# A nanobody on the helical face of a PPM-type phosphatase domain

The surface covered by this nanobody was made of short helical stretches and adjoining loops, with hydrophobic side chains lying among polar and charged ones. It belonged to a PPM-type phosphatase domain-containing protein from the Patescibacteria group. All structures and effects reported here came from a model and remain predictions, untested by experiment.

Target: MIKTEEILIKAPRNKNTICDIFLYEPGNIEETSLGSLYMVAEITSDEDSLHIINLLSSIIKREYYSLPHRGPIESLEAGLKKANQTLSEIASQGNLNWLGKIHFICAAINKEKDLFLTQTGSAQAWLCREGQMVNITKKMVPPAAKPHPAKTFQSVVSGTIGPTDKIIFGTPAIFEFFSLPGLKQIFSLPKTTMIADQINKILREEKKLPTLGALLRYNVKMCKKFNILLEKQKREHWLSLLFFYTLKTICYKPI

Starting nanobody: QVQLVESGGGSVQAGGSLRLSCAASGQTVFIIAMGWFRQAPGKEREGVAALNWIRGKTYYADSVKGRFTVSLDNAKNTVYLQMNSLKPEDTALYYCAAVDKTPKDYLDPKEYDYWGQGTQVTVSA

Here is the predicted structure of the unmutated complex.
């Protein structure tokens, strides 16, 4: 069974910053092949631009599910192209206050556990596999690139998620707050349902938290998981479960 | 049960450098803070440097500020103490310690529950 946990802190002193989490599930049988969308976003800008992350979420979601027979990567790319186009139109109308100030991560995960992910700004995604932490967004930030109003989302990474994998999507502040060894320890807790509780406990001890958001996604153990796994492996050609294969299947594709 | 494994102790001339390492294993206790402590002959154990393992924040005794640096190695799950410009007064048995709660004082030995065996640092004139 798939579990998601939302972590969202809205700091009153950060009036010009909003952060939000967006989860979208297939609404009908036809959308089932596209799987779910997972988004974490933050913007720091003037009051008139704070709504932009909600607008982007809606645009990406609508386009992603608009053609259910289209594959997940093509559907994500279509959504991101519409998002870029909308932002470019806002810029052409004279509003550049959002430029370079959006931190947005969006992941599509289908039933076959294929991951398709994009990011902009400094939002990050980390995978925990067998006690190892991997930054799956590491190569998506172009070095020394200046923000361009038409090129907010620039690439998609793809790969396969294993049955014990845990993923955190987050805004920059959560990865500044928690050290990597700290996150590794938290993700190694003996009960995976305790991970969000421990993060929230540690955050509650801090008096001066910034606005931050994170989304945790992991599997909960099920009694008949072996039978479910066998059915999925018929479709995925049995050899894709090794960590070595996962590194080879993470692909960066420019938009 | 946390097991703390220290390494890097030894003898060095004044002005020299040493790097101590402390690896935490045993993973049955959720570590919040780790610290370096020292005890010279005839003296009480004193805090040298510490960090919040979860946040990565560091704390130093006044006697070592600017000379010693505590750091994390994210890949190795290890805490280091880089000791530069060593003085004969730094001669002591150095201990790594850990605790599963937030210390009120990161340099107070009484705040820490798990201890390593210690490693000797000797600084000759």
């Amino acid at each position: 069974m798939i579990k998601t946990e939302e972590i969202l802190i809205k700091a009153p002193r950060n009036k010009n910053t909003i952060c939000d989490i967006f989860l979208y599930e297939p609404g009908n049988i036809e959308e089932t092949s596209l799987g779910s969308l997972y988004m974490v976003a933050e913007i720091t800008s003037d009051e008139d631009s704070l709504h932009i992350i909600n607008l982007l979420s809606s645009i990406i979601k609508r386009e992603y599910y608009s053609l259910p027979h289209r594959g997940p990567i093509e559907s994500l790319e279509a959504g991101l192209k519409k998002a870029n186009q909308t932002l470019s139109e806002i810029a052409s109308q004279g509003n550049l206050n959002w430029l370079g100030k959006i931190h947005f991560i969006c992941a599509a995960i289908n039933k076959e556990k294929d991951l398709f992910l994009t990011q902009t700004g400094s939002a990050q995604a980390w995978l925990c596999r067998e006690g190892q932490m991997v930054n799956i967004t590491k190569k998506m930030v172009p070095p020394a690139a200046k923000p361009h109003p038409a090129k907010t989302f620039q690439s998609v990474v793809s790969g396969t998620i294993g049955p014990t994998d845990k993923i955190i999507f987050g805004t920059p502040a959560i990865f500044e707050f928690f050290s990597l060894p700290g996150l590794k320890q938290i993700f190694s807790l003996p009960k995976t349902t305790m991970i969000a509780d421990q993060i929230n406990k540690i955050l509650r001890e801090e008096k001066k938290l910034p606005t931050l958001g994170a989304l945790l996604r992991y599997n909960v153990k099920m009694c008949k998981k072996f039978n479910i796994l066998l059915e999925k492996q018929k479709r995925e050609h049995w050899l894709s479960l090794l960590f070595f294969y996962t590194l080879k299947t993470i692909c960066y594709k420019p938009i | 049960q946390v097991q703390l494994v220290e390494s890097g102790g030894g003898s060095v001339q004044a002005g020299g450098s040493l790097r101590l390492s402390c690896a935490a294993s045993g993973q049955t206790v959720f570590i919040i803070a780790m610290g370096w402590f020292r005890q010279a002959p005839g003296k009480e154990r004193e805090g040298v440097a510490a960090l919040n393992w979860i946040r990565g924040k560091t704390y130093y005794a006044d006697s070592v500020k600017g000379r010693f640096t505590v750091s994390l190695d994210n890949a190795k799950n290890t805490v280091y103490l880089q000791m530069n410009s060593l003085k004969p007064e730094d001669t002591a048995l150095y201990y790594c310690a850990a605790v599963d709660k937030t210390p009120k004082d990161y340099l107070d030995p009484k705040e820490y529950d798990y201890w390593g065996q210690g490693t000797q640092v000797t600084v000759s004139a």

Numbering is sequential along each chain, with no antibody scheme, so residues above 125 are the target's. Each mutant was compared with the parent sequence, the best design up to that point.

## CDR1 and CDR2 against the helices

Binding after I31→V, R55→Y and G56→A was predicted to be far weaker. In the parent, I31 had hydrogen-bonded through its backbone to the target's Q185, and G56 had grazed S179. R55 had lain against F177, hydrogen-bonded to its backbone and formed a salt bridge with E206. Tyrosine lacks the charge for that bridge, but the mutant had no reliable pose, and no single mutation could be blamed.

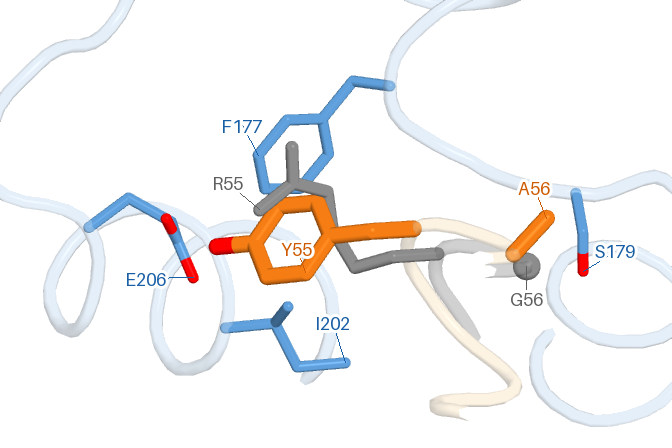
R55→Y and G56→A overlaid on the parent's pose near F177, S179 and E206, with old side chains gray, new ones orange and target residues blue. The close-ups each come from a single predicted structure, whose polar contacts are dashed; the text goes by what most predictions agree on, which may be fewer bonds.

The F30→Y mutant's affinity for the target was estimated to be far below the parent's. F30 had rested on Q185, I186, L189 and Q198, and with tyrosine the model found no convincing arrangement. The added hydroxyl may have been hard to accommodate on this partly hydrophobic patch with the surrounding loops unchanged.

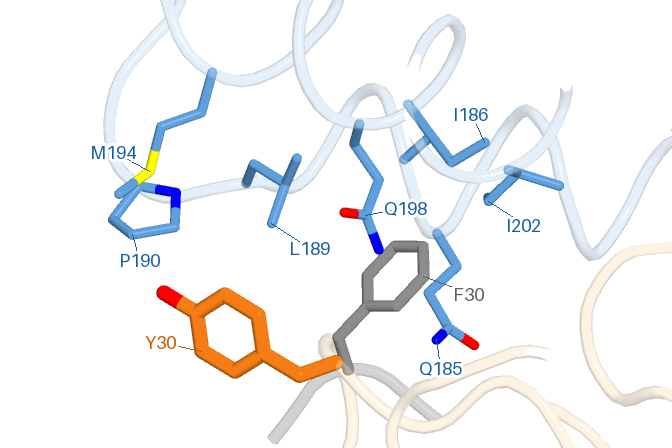
F30→Y beside the target's Q185, I186, L189 and Q198.

With R55→S in place, the target was predicted to be engaged far worse than by the parent. The binder's placement became uncertain. Serine is short and neutral, and presumably could neither cover F177 nor reach the acceptors that arginine had used.

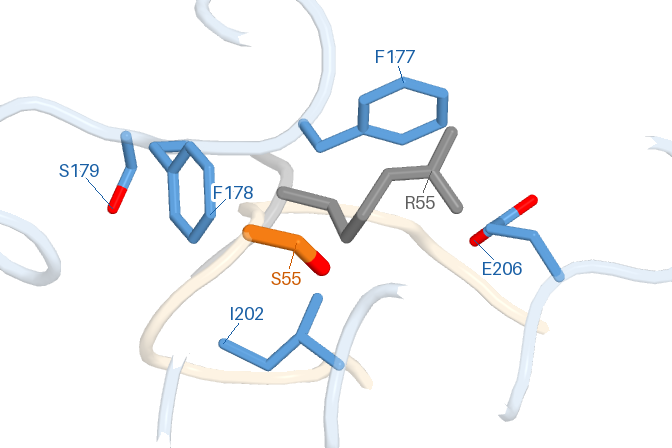
R55→S beside the target's F177 and E206.

Following F30→Y, W53→I and D108→E, the complex showed about the same computed binding, and the parent was retained. Y30 left Q185, I186 and Q198 and lay on L189, P190 and M194, while the binder's V29 gained a backbone hydrogen bond to Q185. I53 kept the backbone bond to S179 but lost tryptophan's contact with P181, from which framework L72 also withdrew. Residue 108 made no lasting contact in either form. Tyrosine was thus tolerated at 30 in this company, perhaps because it could shift along the surface.

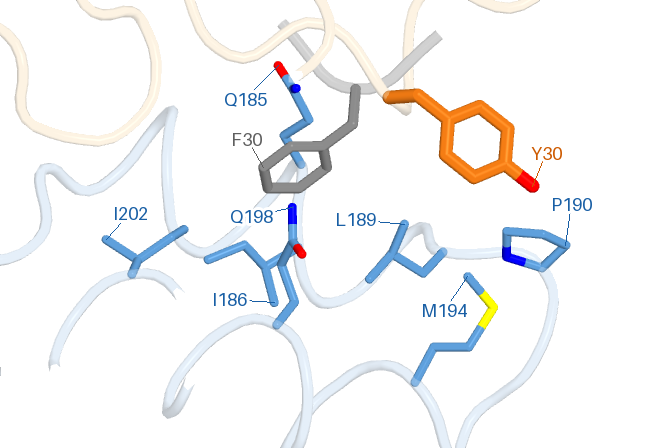
F30→Y with the target's I186, L189, P190 and M194.

The next mutant combined F30→Q, I31→L and G56→A. Its predicted affinity was sharply lowered relative to the parent, and no dependable pose emerged. It put a polar amide where the ring had met I186 and L189, but also altered the residues next to Q185 and S179, leaving the cause ambiguous.

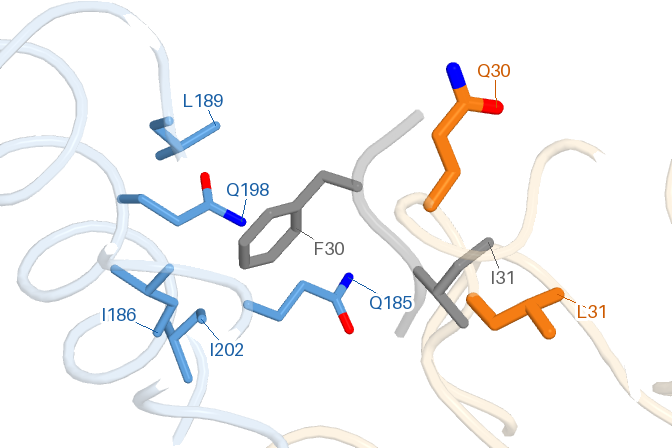
F30→Q and I31→L near the target's Q185, I186 and L189.

Relative to the parent, F30→Q alone greatly weakened the modelled association. Again the binder could not be placed with confidence, so this mutation was sufficient for a large loss. Glutamine's amide probably gained too little from the aliphatic I186 and L189 to repay the loss of its water.

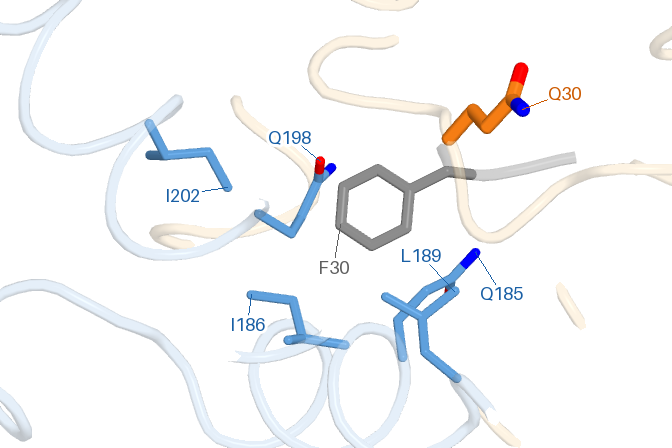
F30→Q facing the target's I186, L189 and Q198.

## The backbone contacts and their neighbours

Binding after I54→L was predicted to be about the same, and isoleucine stayed. Both residues hydrogen-bonded to the target's S179, backbone to backbone included, and touched G182 and I202. Leucine exchanged contact with F178 for I186, and the binder's T102 lost its hydrogen bond to E205. Either branched hydrophobe seemed able to fill this space while the main chain held its bonds.

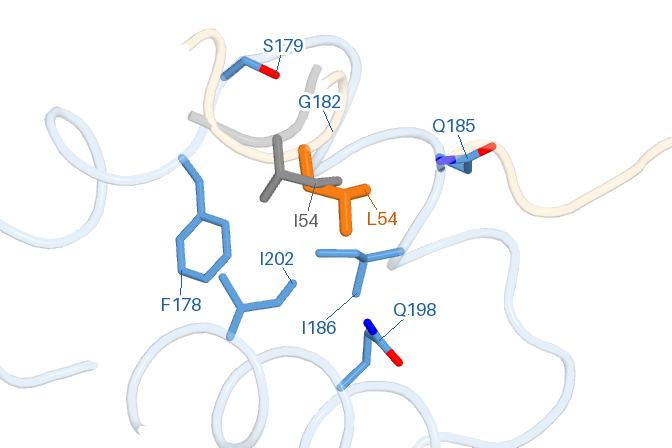
I54→L among the target's F178, S179, G182, I186 and I202.

The I31→H mutant's affinity was estimated to be much lower than the parent's, with no trustworthy pose. I31 had bonded to Q185 only through its backbone, which histidine shares, so the contacts did not explain the loss. The isoleucine side chain may have helped to shape CDR1.

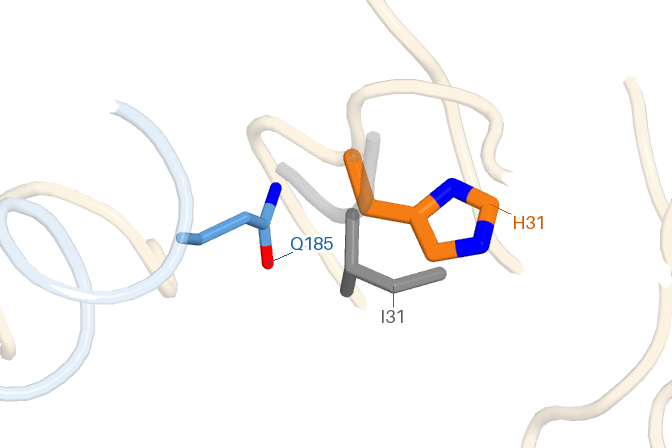
I31→H beside the target's Q185.

With R55→F in place, the model engaged the target far less well than with the parent and settled on no clear pose. A phenyl ring could in principle lie against F177, but could neither donate a hydrogen bond to its backbone nor pair with E206. Together with the serine and tyrosine mutants, this suggested that the site favored arginine's combination of reach and polar tip.

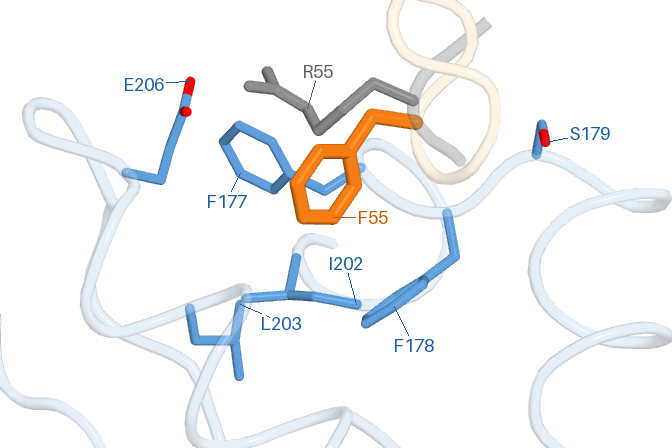
R55→F near the target's F177, I202 and E206.

## The hydrophobic patch and its rim

Following F30→P, the complex showed improved predicted binding, and this mutant became the parent sequence. Proline kept the contacts with I186, L189 and Q198, gave up Q185 and reached I202. Other binder residues gained contacts too: I32 with I202, W53 with Q185 and I54 with I186. A compact nonpolar residue plausibly let both loops sit closer to the helices, and proline may also have stiffened CDR1.

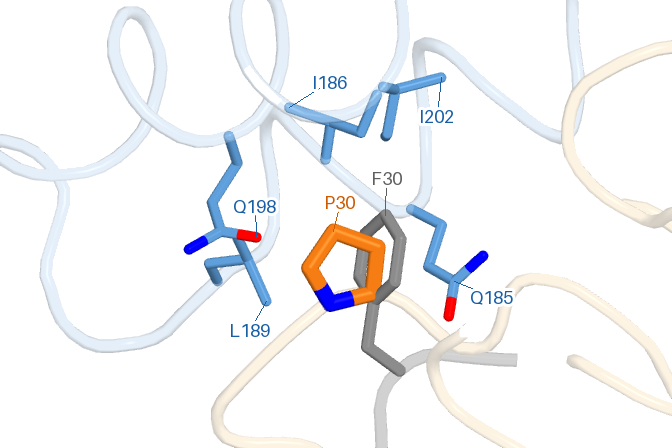
F30→P against the target's I186, L189, Q198 and I202.

G56→L and T102→N came next. Relative to the proline parent, computed affinity was raised, and both were carried forward. Where glycine had only brushed S179, leucine lay against S179 and P181. N102 lost threonine's hydrogen bond to E205 and scarcely met that residue, while the binder's I54 traded I186 for F177. New nonpolar contact with the P181 ring was a plausible source of the gain, although neither mutation was tested alone.

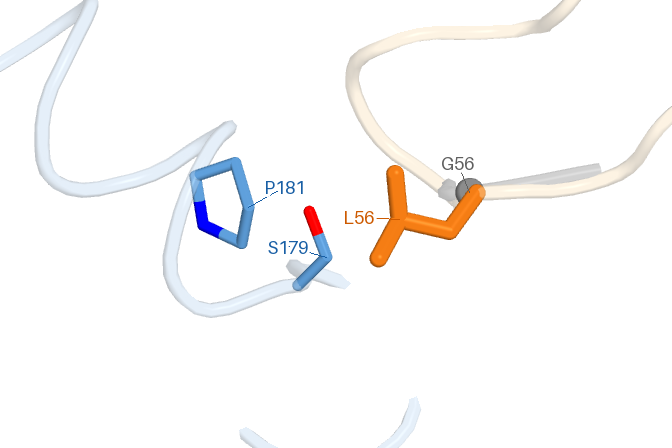
G56→L beside the target's S179 and P181.

Relative to that parent, P30→I, I32→Y and D105→N strengthened the predicted association, and all three were kept. I30 retained proline's contacts with I186, L189 and I202, though not Q198. Y32 stayed on I202 and added a hydrogen bond to E206, as suits a ring with a polar tip lying between hydrophobic and acidic residues. The binder's Q27 gained a hydrogen bond to Q185, and residue 105 had no steady contact before or after. The credit could not be divided, but proline was evidently not essential at 30.

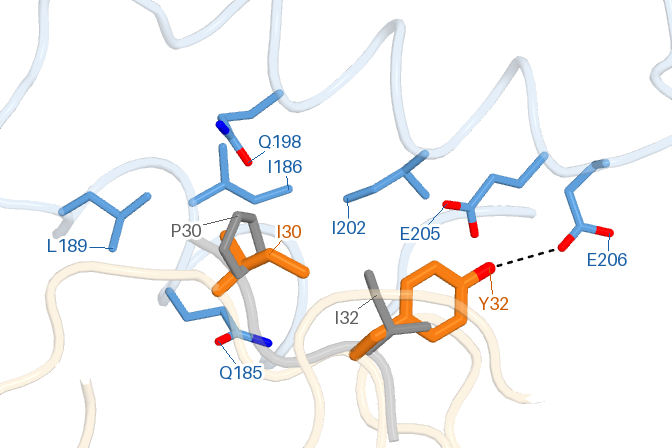
P30→I and I32→Y near the target's I186, L189, I202 and E206.

## CDR1 and CDR3 at the flanks

Binding after V29→R and I30→S was predicted to be much weaker, and the pose became unreliable. V29 had just skimmed L189, while I30 had covered I186, L189 and I202. Serine probably left that patch poorly covered, in keeping with the glutamine result, but the bulky, charged R29 could also have contributed.

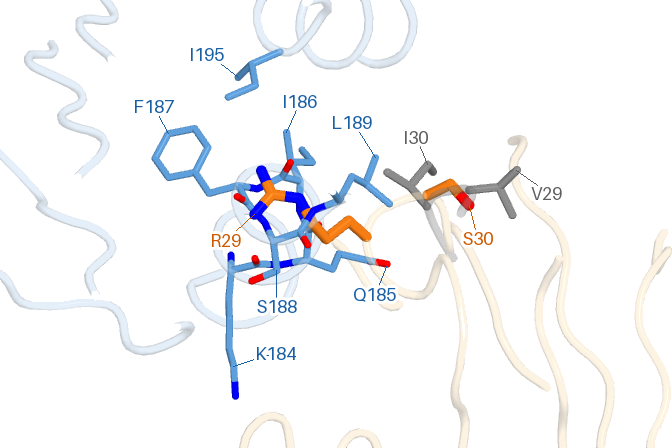
V29→R and I30→S overlaid on the parent's pose near the target's Q185, I186 and L189.

The L107→F mutant's affinity was estimated to be higher than the parent's, and the mutation was adopted. Neither side chain at this CDR3 position made persistent contact with the target, and the bond from Y32 to E206 disappeared. The contacts did not account for the gain, which may have arisen within the nanobody's own fold.

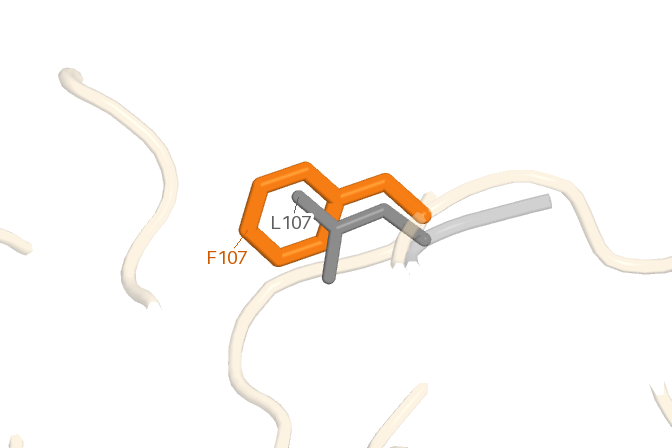
L107→F, with no target residue close enough to be drawn.

## The interface as a whole

The L107→F mutant was the best design overall, with a confidently modelled interface and far better predicted binding than the start. It carried F30→I, I32→Y, G56→L, T102→N, D105→N and L107→F.

Final nanobody: QVQLVESGGGSVQAGGSLRLSCAASGQTVIIYAMGWFRQAPGKEREGVAALNWIRLKTYYADSVKGRFTVSLDNAKNTVYLQMNSLKPEDTALYYCAAVDKNPKNYFDPKEYDYWGQGTQVTVSA

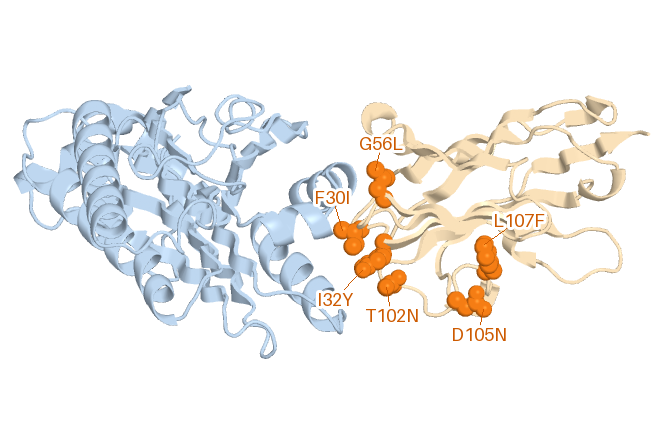
The final complex, with the target pale blue, the binder pale orange and side chains that differ from the start as orange spheres.

The predictions favored an interface carried by CDR1 and CDR2. Binder position 30 did best with a compact nonpolar side chain, isoleucine or proline, over the target's I186 and L189. Position 54 accepted isoleucine or leucine against I202, and the backbones of 53 and 54 bonded to S179. Arginine was preferred at 55, where its contacts with F177 persisted in the final design although the E206 salt bridge did not. Isoleucine was preferred at 31, whose backbone held Q185.

Y32 on I202 and L56 on P181 were favored as parts of combined changes, with W53 and framework L72 and N74 also covering P181. Phenylalanine was favored at 107 without any steady target contact. The predictions argued against polar residues at 30, where tyrosine was tolerated only alongside other mutations, against histidine at 31, and against exchanging R55 for a short or aromatic side chain.